Target, a DUF1893 domain-containing protein from Vescimonas (possibly a single domain of it): MTDLERAKEALTTIDCTCALCRDEEVRTTQLRGVAPLLSWLEEGLSGWSVADRVVGAGAAWLYTLLHPAMVYAPVMSRRATAILTQYGVPYTCDEVAESILNRTGTGLCPMEEATANAADPQQALAAIRQKVQELRAMSGR

Starting binder, a 114-residue nanobody numbered sequentially along its chain: DVQLQESGGGLVQAGGSLRLSCAASGSLRSMLQVGWWRQAPGKEREFVARIIGGDFAILADSVKGRFTISIDSAENTLALQMNRLKPEDTAVYYCFAKRRGEYWGQGTQVTVSS

Predicted starting complex, target first:
């Protein structure tokens, strides 16, 4: 089995939002949204194969900074695939969705919205960090 | 195994609203996908709306702006709010969930009269 295949197997058999594998070592998380990616970026993770439940533009921008060996998700947004392709991040998915909406389907995903005008990974990272802080302030955290 | 049970279907006039609900025996938020598909007589089952990764929604173009989808984590139910219904929305609506396997409800009839 490849590291990507191990990550994909973990994603479907373990209750997790994202799974990583490198040299047969598997890591999983139940953290939601972009939080695990921000944490792994601070940790300096690189070269891992990743299976993620969904990749939108926000996650895609963060993957351009994480330098994964490969990213898989069952669904990726059109904007996400464009970003991953532009920055040479290897990826595969079962389906491309033209847009990804917030949980109720009433508006754009917060990270799709926050990164709409980002021109490069550093601008995107700054926009994502600001949006996360805003969402935490709204919830009183 | 996850068991799914739909409710809330019925007859409504065009322009009206209905709210479908799906009760699940297992955690909906732990699924890779949960959602609604529909099948009109003589047609193939078609996608309506789903929540992916527990956090994001995808809606079919034909229902965007009219339908909304949500999970109530406390009740562990999936809802479909259908507004501005059209005769073309007439179908049996099925609750769907996927992790390793796929799970389907028995369906609920929605009939929109002109």
């Amino acid at each position: 089995m490849t590291d990507l295949e191990r990550a994909k197997e973990a994603l479907t058999t373990i209750d997790c939002t994202c799974a990583l594998c490198r040299d047969e070592e598997v890591r999983t998380t139940q953290l939601r949204g972009v939080a695990p990616l921000l944490s792994w970026l601070e940790e300096g993770l690189s070269g891992w194969s990743v299976a993620d439940r969904v990749v939108g533009a926000g996650a895609a921008w963060l993957y351009t900074l994480l330098h994964p060996a490969m990213v898989y998700a069952p669904v990726m947004s059109r904007r996400a695939t464009a970003i991953l392709t532009q920055y040479g991040v290897p990826y595969t998915c079962d389906e491309v969705a033209e847009s990804i909406l917030n949980r109720t389907g009433t508006g754009l995903c917060p990270m799709e919205e926050a990164t709409a005008n980002a021109a490069d990974p550093q601008q995107a990272l700054a926009a994502i960090r600001q949006k996360v802080q805003e969402l935490r302030a709204m919830s009183g955290r | 195994d996850v068991q799914l049970q739909e409710s809330g279907g019925g007859l409504v006039q065009a322009g009206g609203s209905l709210r479908l609900s799906c009760a699940a025996s297992g955690s909906l938020r732990s699924m890779l996908q949960v959602g609604w598909w529909r099948q009109a007589p003589g047609k193939e089952r078609e996608f309506v709306a789903r929540i992916i990764g527990g956090d994001f929604a995808i809606l079919a173009d034909s229902v965007k702006g009219r339908f909304t989808i949500s999970i109530d984590s406390a009740e562990n139910t999936l809802a479909l709010q259908m507004n501005r219904l059209k005769p073309e929305d007439t179908a049996v609506y099925y609750c769907f969930a996927k992790r390793r396997g796929e799970y389907w409800g028995q369906g609920t009839q929605v009939t929109v009269s002109s």

The site on the target takes in a helical patch at Leu11 to Thr13, loops bearing Arg32, Arg53 and Val54, strand residues Val75, Glu95 and Ala97, and a loop running from Ser99 toward Cys109. The nanobody meets it with all three CDRs. All structures and binding outcomes here are computed, not measured.

## Position 59

Changing the binder's CDR2 residue Leu59 to Gly is predicted to be harmful. The leucine only grazes target Leu101 and Gly105, and glycine makes no lasting contact. Nearby, binder Asp55 loses its salt bridge to target Arg103, so the extra flexibility may unsettle the loop. The start remains the working design.

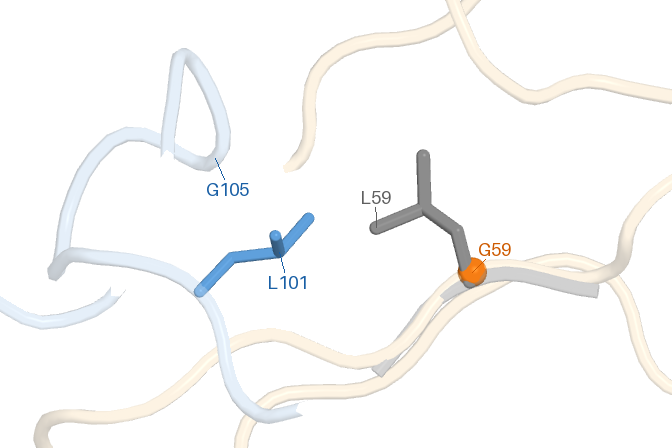
Leu59 to Gly near target Leu101 and Gly105, with the old side chain gray, the new one orange and target residues blue. Here and below, any dashes link polar atoms that lie close in one sampled model; the description keeps to bonds found in a majority of the models.

## Position 57

Ala57 to Val, in CDR2, is predicted to strengthen binding. Alanine forms backbone hydrogen bonds with target Leu101 and Asn102. Valine keeps the Leu101 bond and packs against target Leu101, Arg103 and Gly105, while binder Leu59 settles onto Leu101. The added nonpolar contact apparently outweighs the loss of some backbone bonds. This becomes the working design.

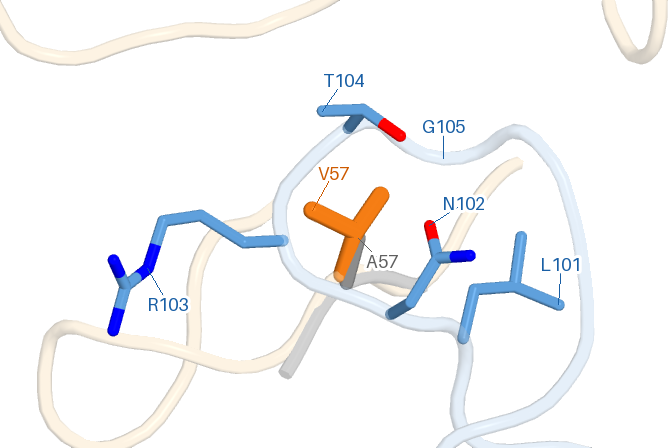
Ala57 to Val beside target residues Leu101 to Gly105.

## Positions 56 and 99

Phe56 to Tyr with Arg99 to Gly is disfavored by the calculation. In CDR2, tyrosine retains the phenylalanine's contacts with target Val54 and Cys109 but not Ile100, perhaps because a hydroxyl suits this nonpolar patch poorly. In CDR3, glycine gives up hydrogen bonds to the backbone of target Thr12 and Ile14. Either could be responsible, and neither is kept.

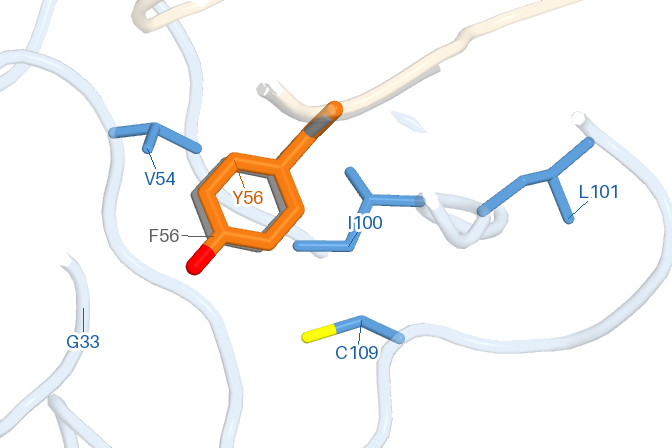
Phe56 to Tyr among target Val54, Ile100 and Cys109.

## Positions 30 and 56

With Ser30 to His and Phe56 to Leu, predicted affinity is essentially unchanged. In CDR1, histidine rests on target Asp15, which serine hardly reaches. Leucine holds target Ile100 and Cys109 but loses Val54. A smaller hydrophobe seems tolerable, though the mutations could offset each other. The working design stays.

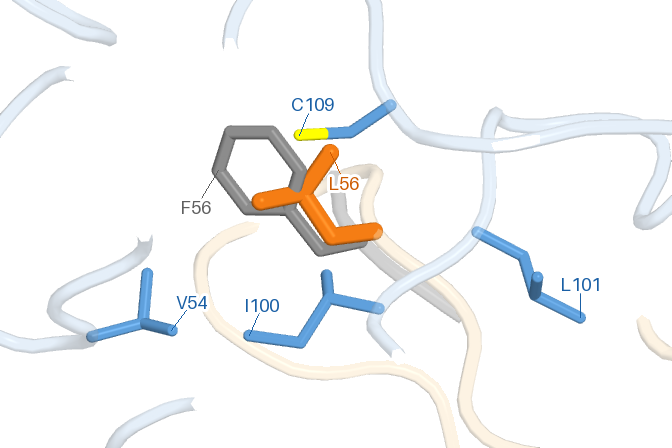
Phe56 to Leu near target Val54, Ile100 and Cys109.

## Positions 59 and 100

Leu59 to Val plus Arg100 to Thr is predicted to destabilize the complex severely. Valine falls short of packing on target Leu101. In CDR3, threonine loses the arginine's salt bridge to target Glu9 and its packing on Thr13. Both replacements probably lack reach, but their shares cannot be separated, and both are dropped.

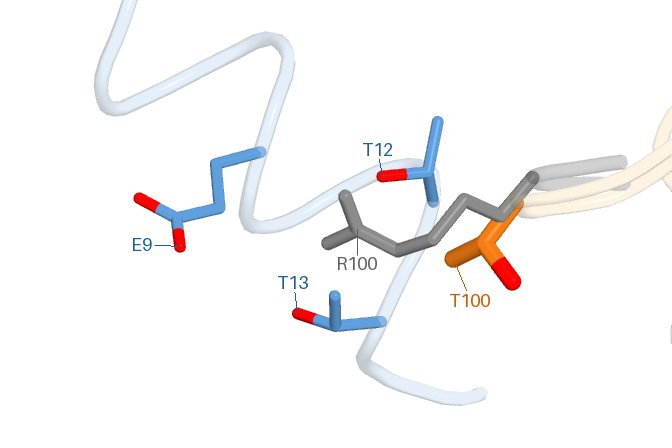
Arg100 to Thr facing target Glu9, Thr12 and Thr13.

## Positions 53 and 99

Gly53 to Ser together with Arg99 to Leu is predicted to be helpful. Where glycine makes little contact, the CDR2 serine packs on target Arg53 and hydrogen-bonds through its backbone to target Arg32. Leucine trades the arginine's hydrogen bonds for packing on target Thr12 and removes a positive charge near target Arg53. Closer fit and less repulsion may both contribute, and the pair is carried forward.

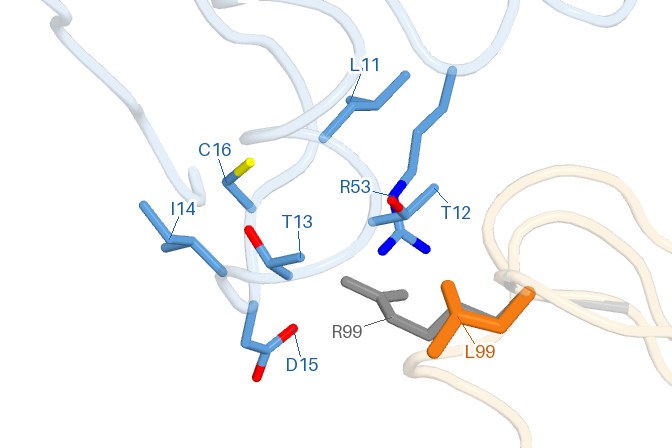
Arg99 to Leu beside target Thr12, Ile14 and Arg53.

## Position 57

Predicted affinity is lower with Val57 to Gly. Glycine restores the backbone bond to target Asn102, and other backbone bonds return nearby, but the packing on target Leu101, Arg103 and Gly105 disappears. With the alanine comparison, this suggests that side-chain contact is worth more here than extra backbone pairing. Valine stays.

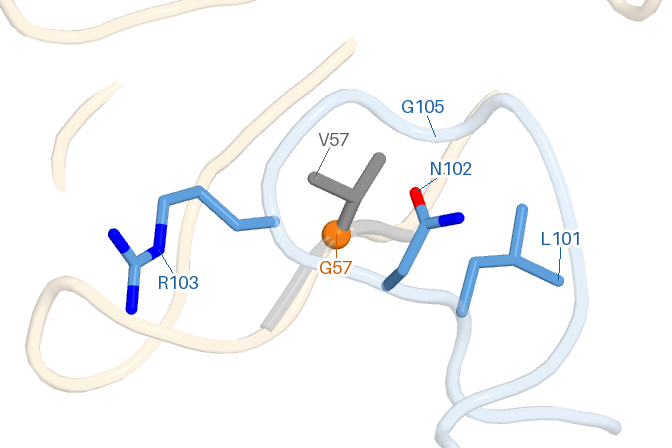
Val57 to Gly against target Leu101, Asn102, Arg103 and Gly105.

## Position 54

Gly54 to Tyr, in CDR2, is predicted to be harmless, with no clear gain. The ring lies against target Arg32, which glycine scarcely touches. However, binder Ser53 loses its bond to that arginine, and binder Leu32 and Ile58 lose packing on target Arg53 and Ala97, respectively. Gains and losses seem to cancel, and the working design is unchanged.

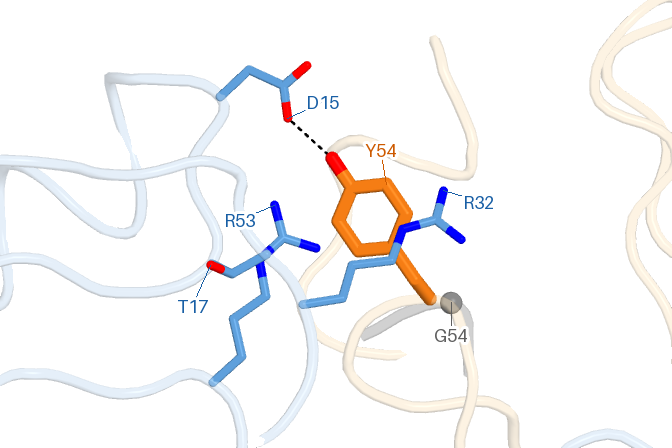
Gly54 to Tyr near target Thr17, Arg32 and Arg53.

## Positions 53 and 100

The calculation strongly disfavors Ser53 to Leu combined with Arg100 to Phe. The original residues engage target Arg32 and Arg53, and Glu9 and Thr12, respectively. Bulky hydrophobes may suit these polar surroundings badly, but the variant cannot be placed reliably on the target, so its contacts offer no explanation. It is discarded.

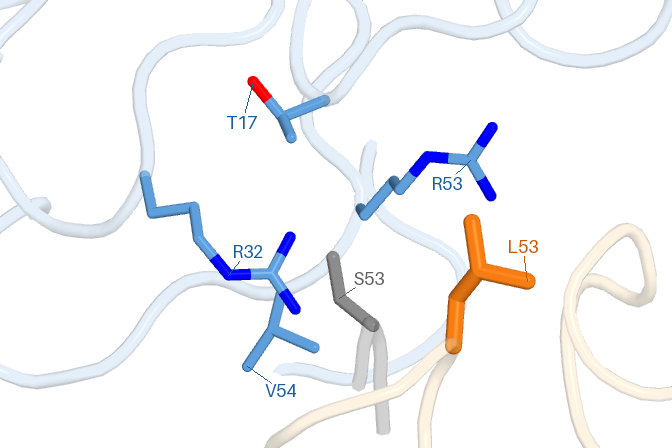
Ser53 to Leu, with target Thr17, Arg32, Arg53 and Val54.

## Position 52

Ile52 to Leu is predicted to stabilize the complex. This CDR2 side chain shifts its packing from target Val54 to Val75. Size and hydrophobicity are the same, so the likely explanation is shape: leucine branches farther from the backbone and may fit this nonpolar surface better. It joins the working design.

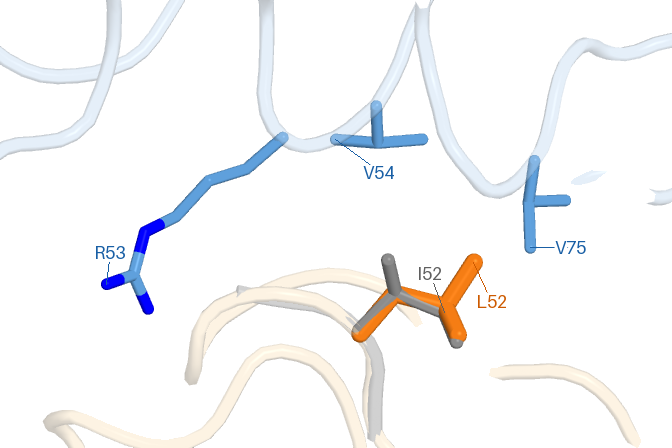
Ile52 to Leu beside target Val54 and Val75.

## Positions 29 and 50

Arg29 to Ser with Arg50 to Tyr is predicted to weaken binding greatly. In CDR1, serine removes a positive charge near target Arg32 and Arg103 and bonds through its backbone to target Arg53. In CDR2, tyrosine reduces the salt bridge with target Glu95 to a hydrogen bond. The lost ion pair is the more plausible cause, though it is not tested alone. Both arginines stay.

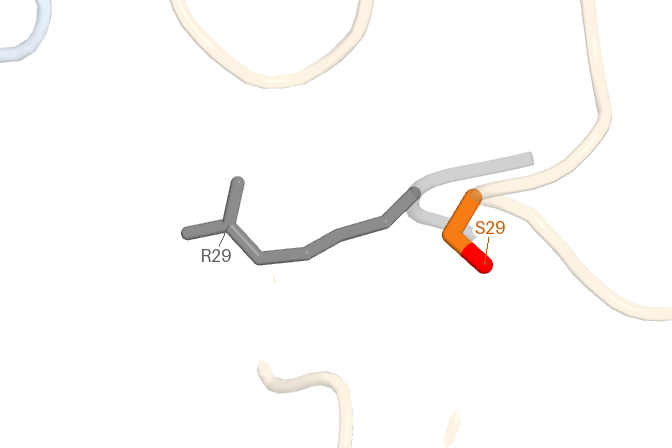
Arg29 to Ser, with no target residue close enough to draw.

## Positions 57 and 99

Val57 to Gln and Leu99 to Val are together predicted to be neutral. Glutamine keeps the backbone bond to target Leu101, packs on target Arg103 and hydrogen-bonds to its backbone, possibly making up for lost packing. Valine pulls back from target Thr12. Binder Arg100 also loses its salt bridge to target Glu9, hinting that this bridge is dispensable. Neither mutation is adopted.

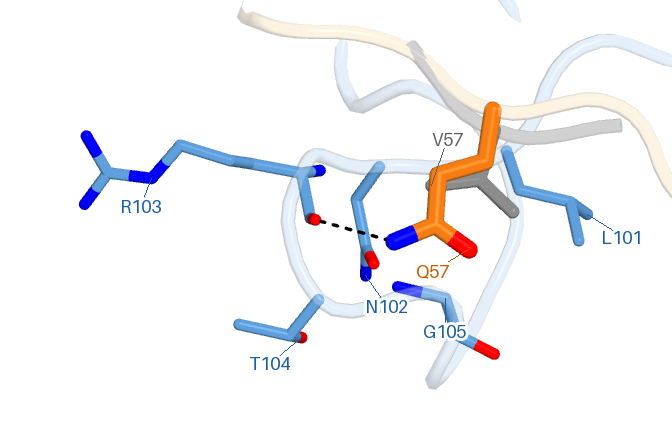
Val57 to Gln along target residues Leu101 to Gly105.

## Position 32

Predicted affinity drops when binder Leu32 goes to Ser. This CDR1 leucine packs against target Leu11, Arg53 and Pro74, whereas serine just brushes the last two. A small polar group probably leaves their nonpolar surfaces uncovered. Leucine is retained.

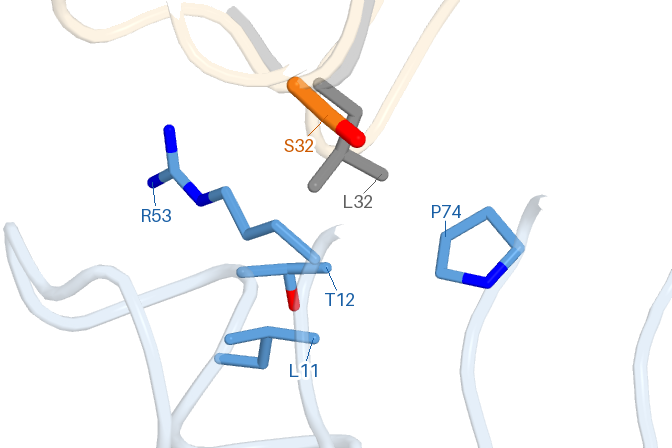
Leu32 to Ser near target Leu11, Arg53 and Pro74.

## Positions 32 and 58

Leu32 to Met plus Ile58 to Phe is predicted to be very harmful. Methionine preserves the leucine's contacts. In CDR2, phenylalanine spreads from target Ala97 onto Val75, Ser99 and Ile100, but binder Phe56, Val57 and Leu99 each lose some packing. The ring may wedge its neighbors away, although methionine cannot be cleared. The variant is set aside.

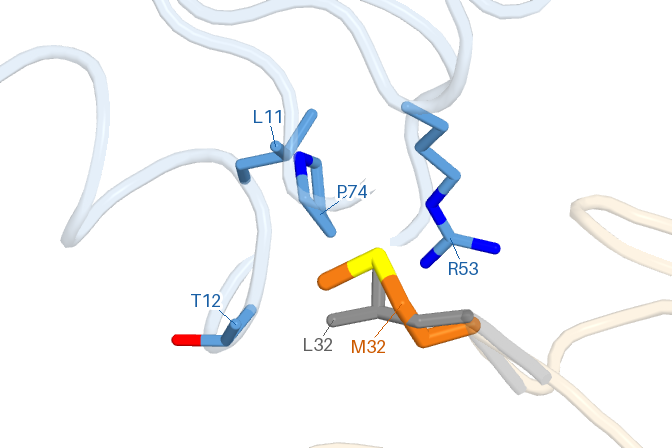
Leu32 to Met among target Leu11, Arg53 and Pro74.

## Positions 30 and 59

Predicted affinity is much lower for Ser30 to Arg with Leu59 to Tyr. Arginine keeps the backbone bond to target Arg53 and adds contact with target Asp15, and tyrosine still packs on target Leu101. Binder Val57 and Ile58 lose contact with target Gly105 and Ala97, respectively, but the contacts do not readily explain so large a fall. Neither mutation is kept.

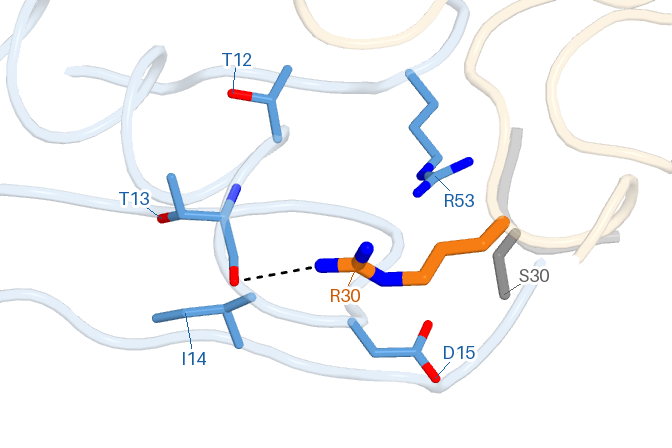
Ser30 to Arg near target Asp15 and Arg53.

## Position 100

Arg100 to Lys is predicted to be harmless. Lysine maintains the salt bridge with target Glu9 while giving up the hydrogen bond to Thr12 and packing on Thr12 and Thr13. Those threonine contacts seem to add little, and either long, basic residue serves. The working design keeps arginine.

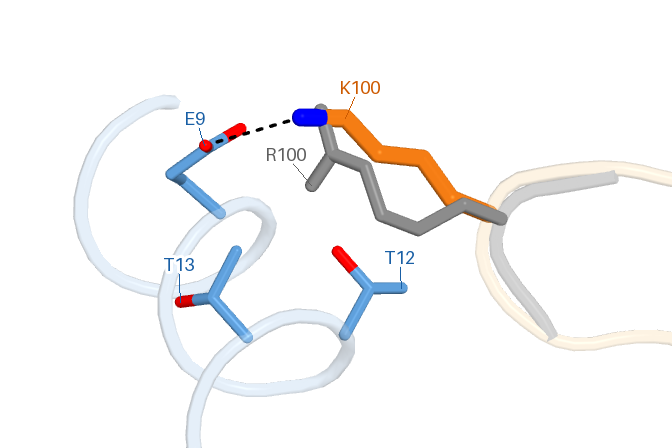
Arg100 to Lys facing target Glu9, Thr12 and Thr13.

## Positions 53 and 55

Ser53 to Gln with Asp55 to Gly is strongly disfavored by the calculation. Glutamine packs on target Thr17 and Arg53 but loses the backbone bond to target Arg32. Glycine abolishes the CDR2 salt bridges to target Arg32 and Arg103. Leaving those arginines without an acidic partner is probably costly, though glutamine may share the blame. Both mutations are dropped.

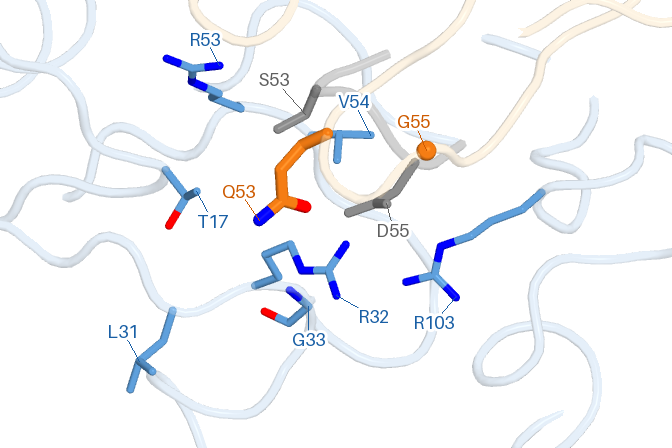
Ser53 to Gln and Asp55 to Gly near target Thr17, Arg32, Arg53 and Arg103.

## Positions 54 and 58

Gly54 to Tyr paired with Ile58 to Leu is predicted to strengthen binding. Tyrosine covers target Thr17 and Arg32, and leucine keeps target Ala97 while also reaching Ile100. Tyrosine alone was neutral in an earlier background, so the gain may come from leucine or from the combination. Both are carried forward.

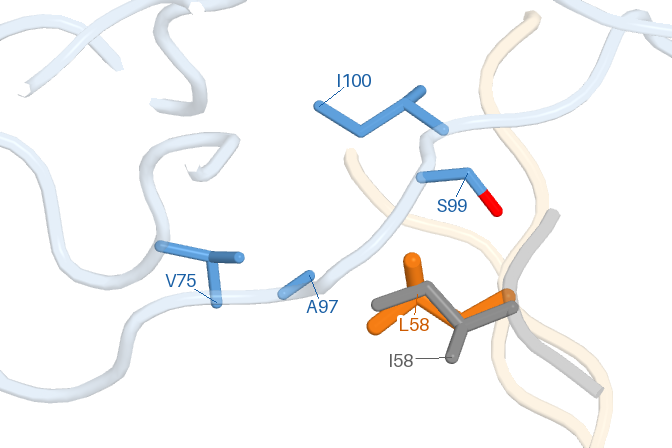
Ile58 to Leu near target Val75, Ala97, Ser99 and Ile100.

## The resulting design

The best design overall: DVQLQESGGGLVQAGGSLRLSCAASGSLRSMLQVGWWRQAPGKEREFVARILSYDFVLLADSVKGRFTISIDSAENTLALQMNRLKPEDTAVYYCFAKLRGEYWGQGTQVTVSS

It carries Ile52 to Leu, Gly53 to Ser, Gly54 to Tyr, Ala57 to Val, Ile58 to Leu and Arg99 to Leu. Its predicted binding is far stronger than that of the start, and its interface is modelled with confidence.

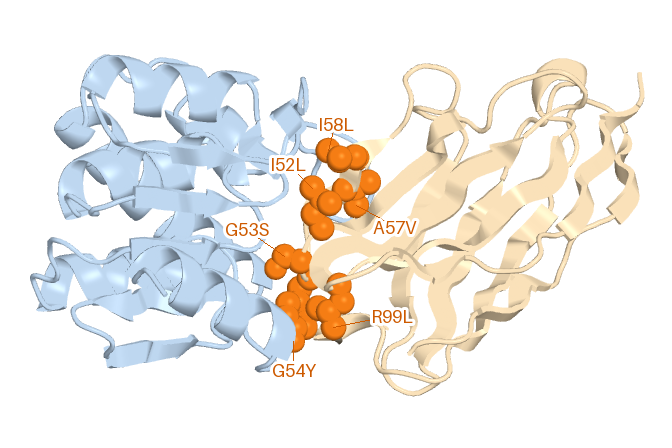
The final complex, with the target pale blue, the binder pale orange and side chains that differ from the start as orange spheres.

## What this target wants

The predictions favor an interface carried by CDR2, with closely fitted nonpolar side chains. Binder Leu52 covers target Val54 and Val75, Phe56 sits among target Val54, Ile100 and Cys109, and Leu58 meets target Ala97 and Ile100. Binder Val57 combines side-chain packing with a backbone bond to target Leu101, on which binder Leu59 also rests. Beside the target's arginines, a small serine at binder position 53 and a tyrosine at 54 are accommodated.

The calculation also favors keeping the charge pairs of binder Arg50 with target Glu95 and binder Asp55 with target Arg32 and Arg103, although each was only removed alongside another mutation. Outside CDR2, it favors a hydrophobe such as leucine at binder position 32 and supports leucine at 99, against target Thr12. Arginine or lysine suits binder position 100, even though the final model lacks the bridge to target Glu9.

The clearest changes to avoid are glycine at binder positions 57 and 59 and serine at 32, each predicted to be harmful alone. Larger residues at 53 and aromatic rings at 58 or 59 deserve caution, as they appear only in strongly disfavored pairs.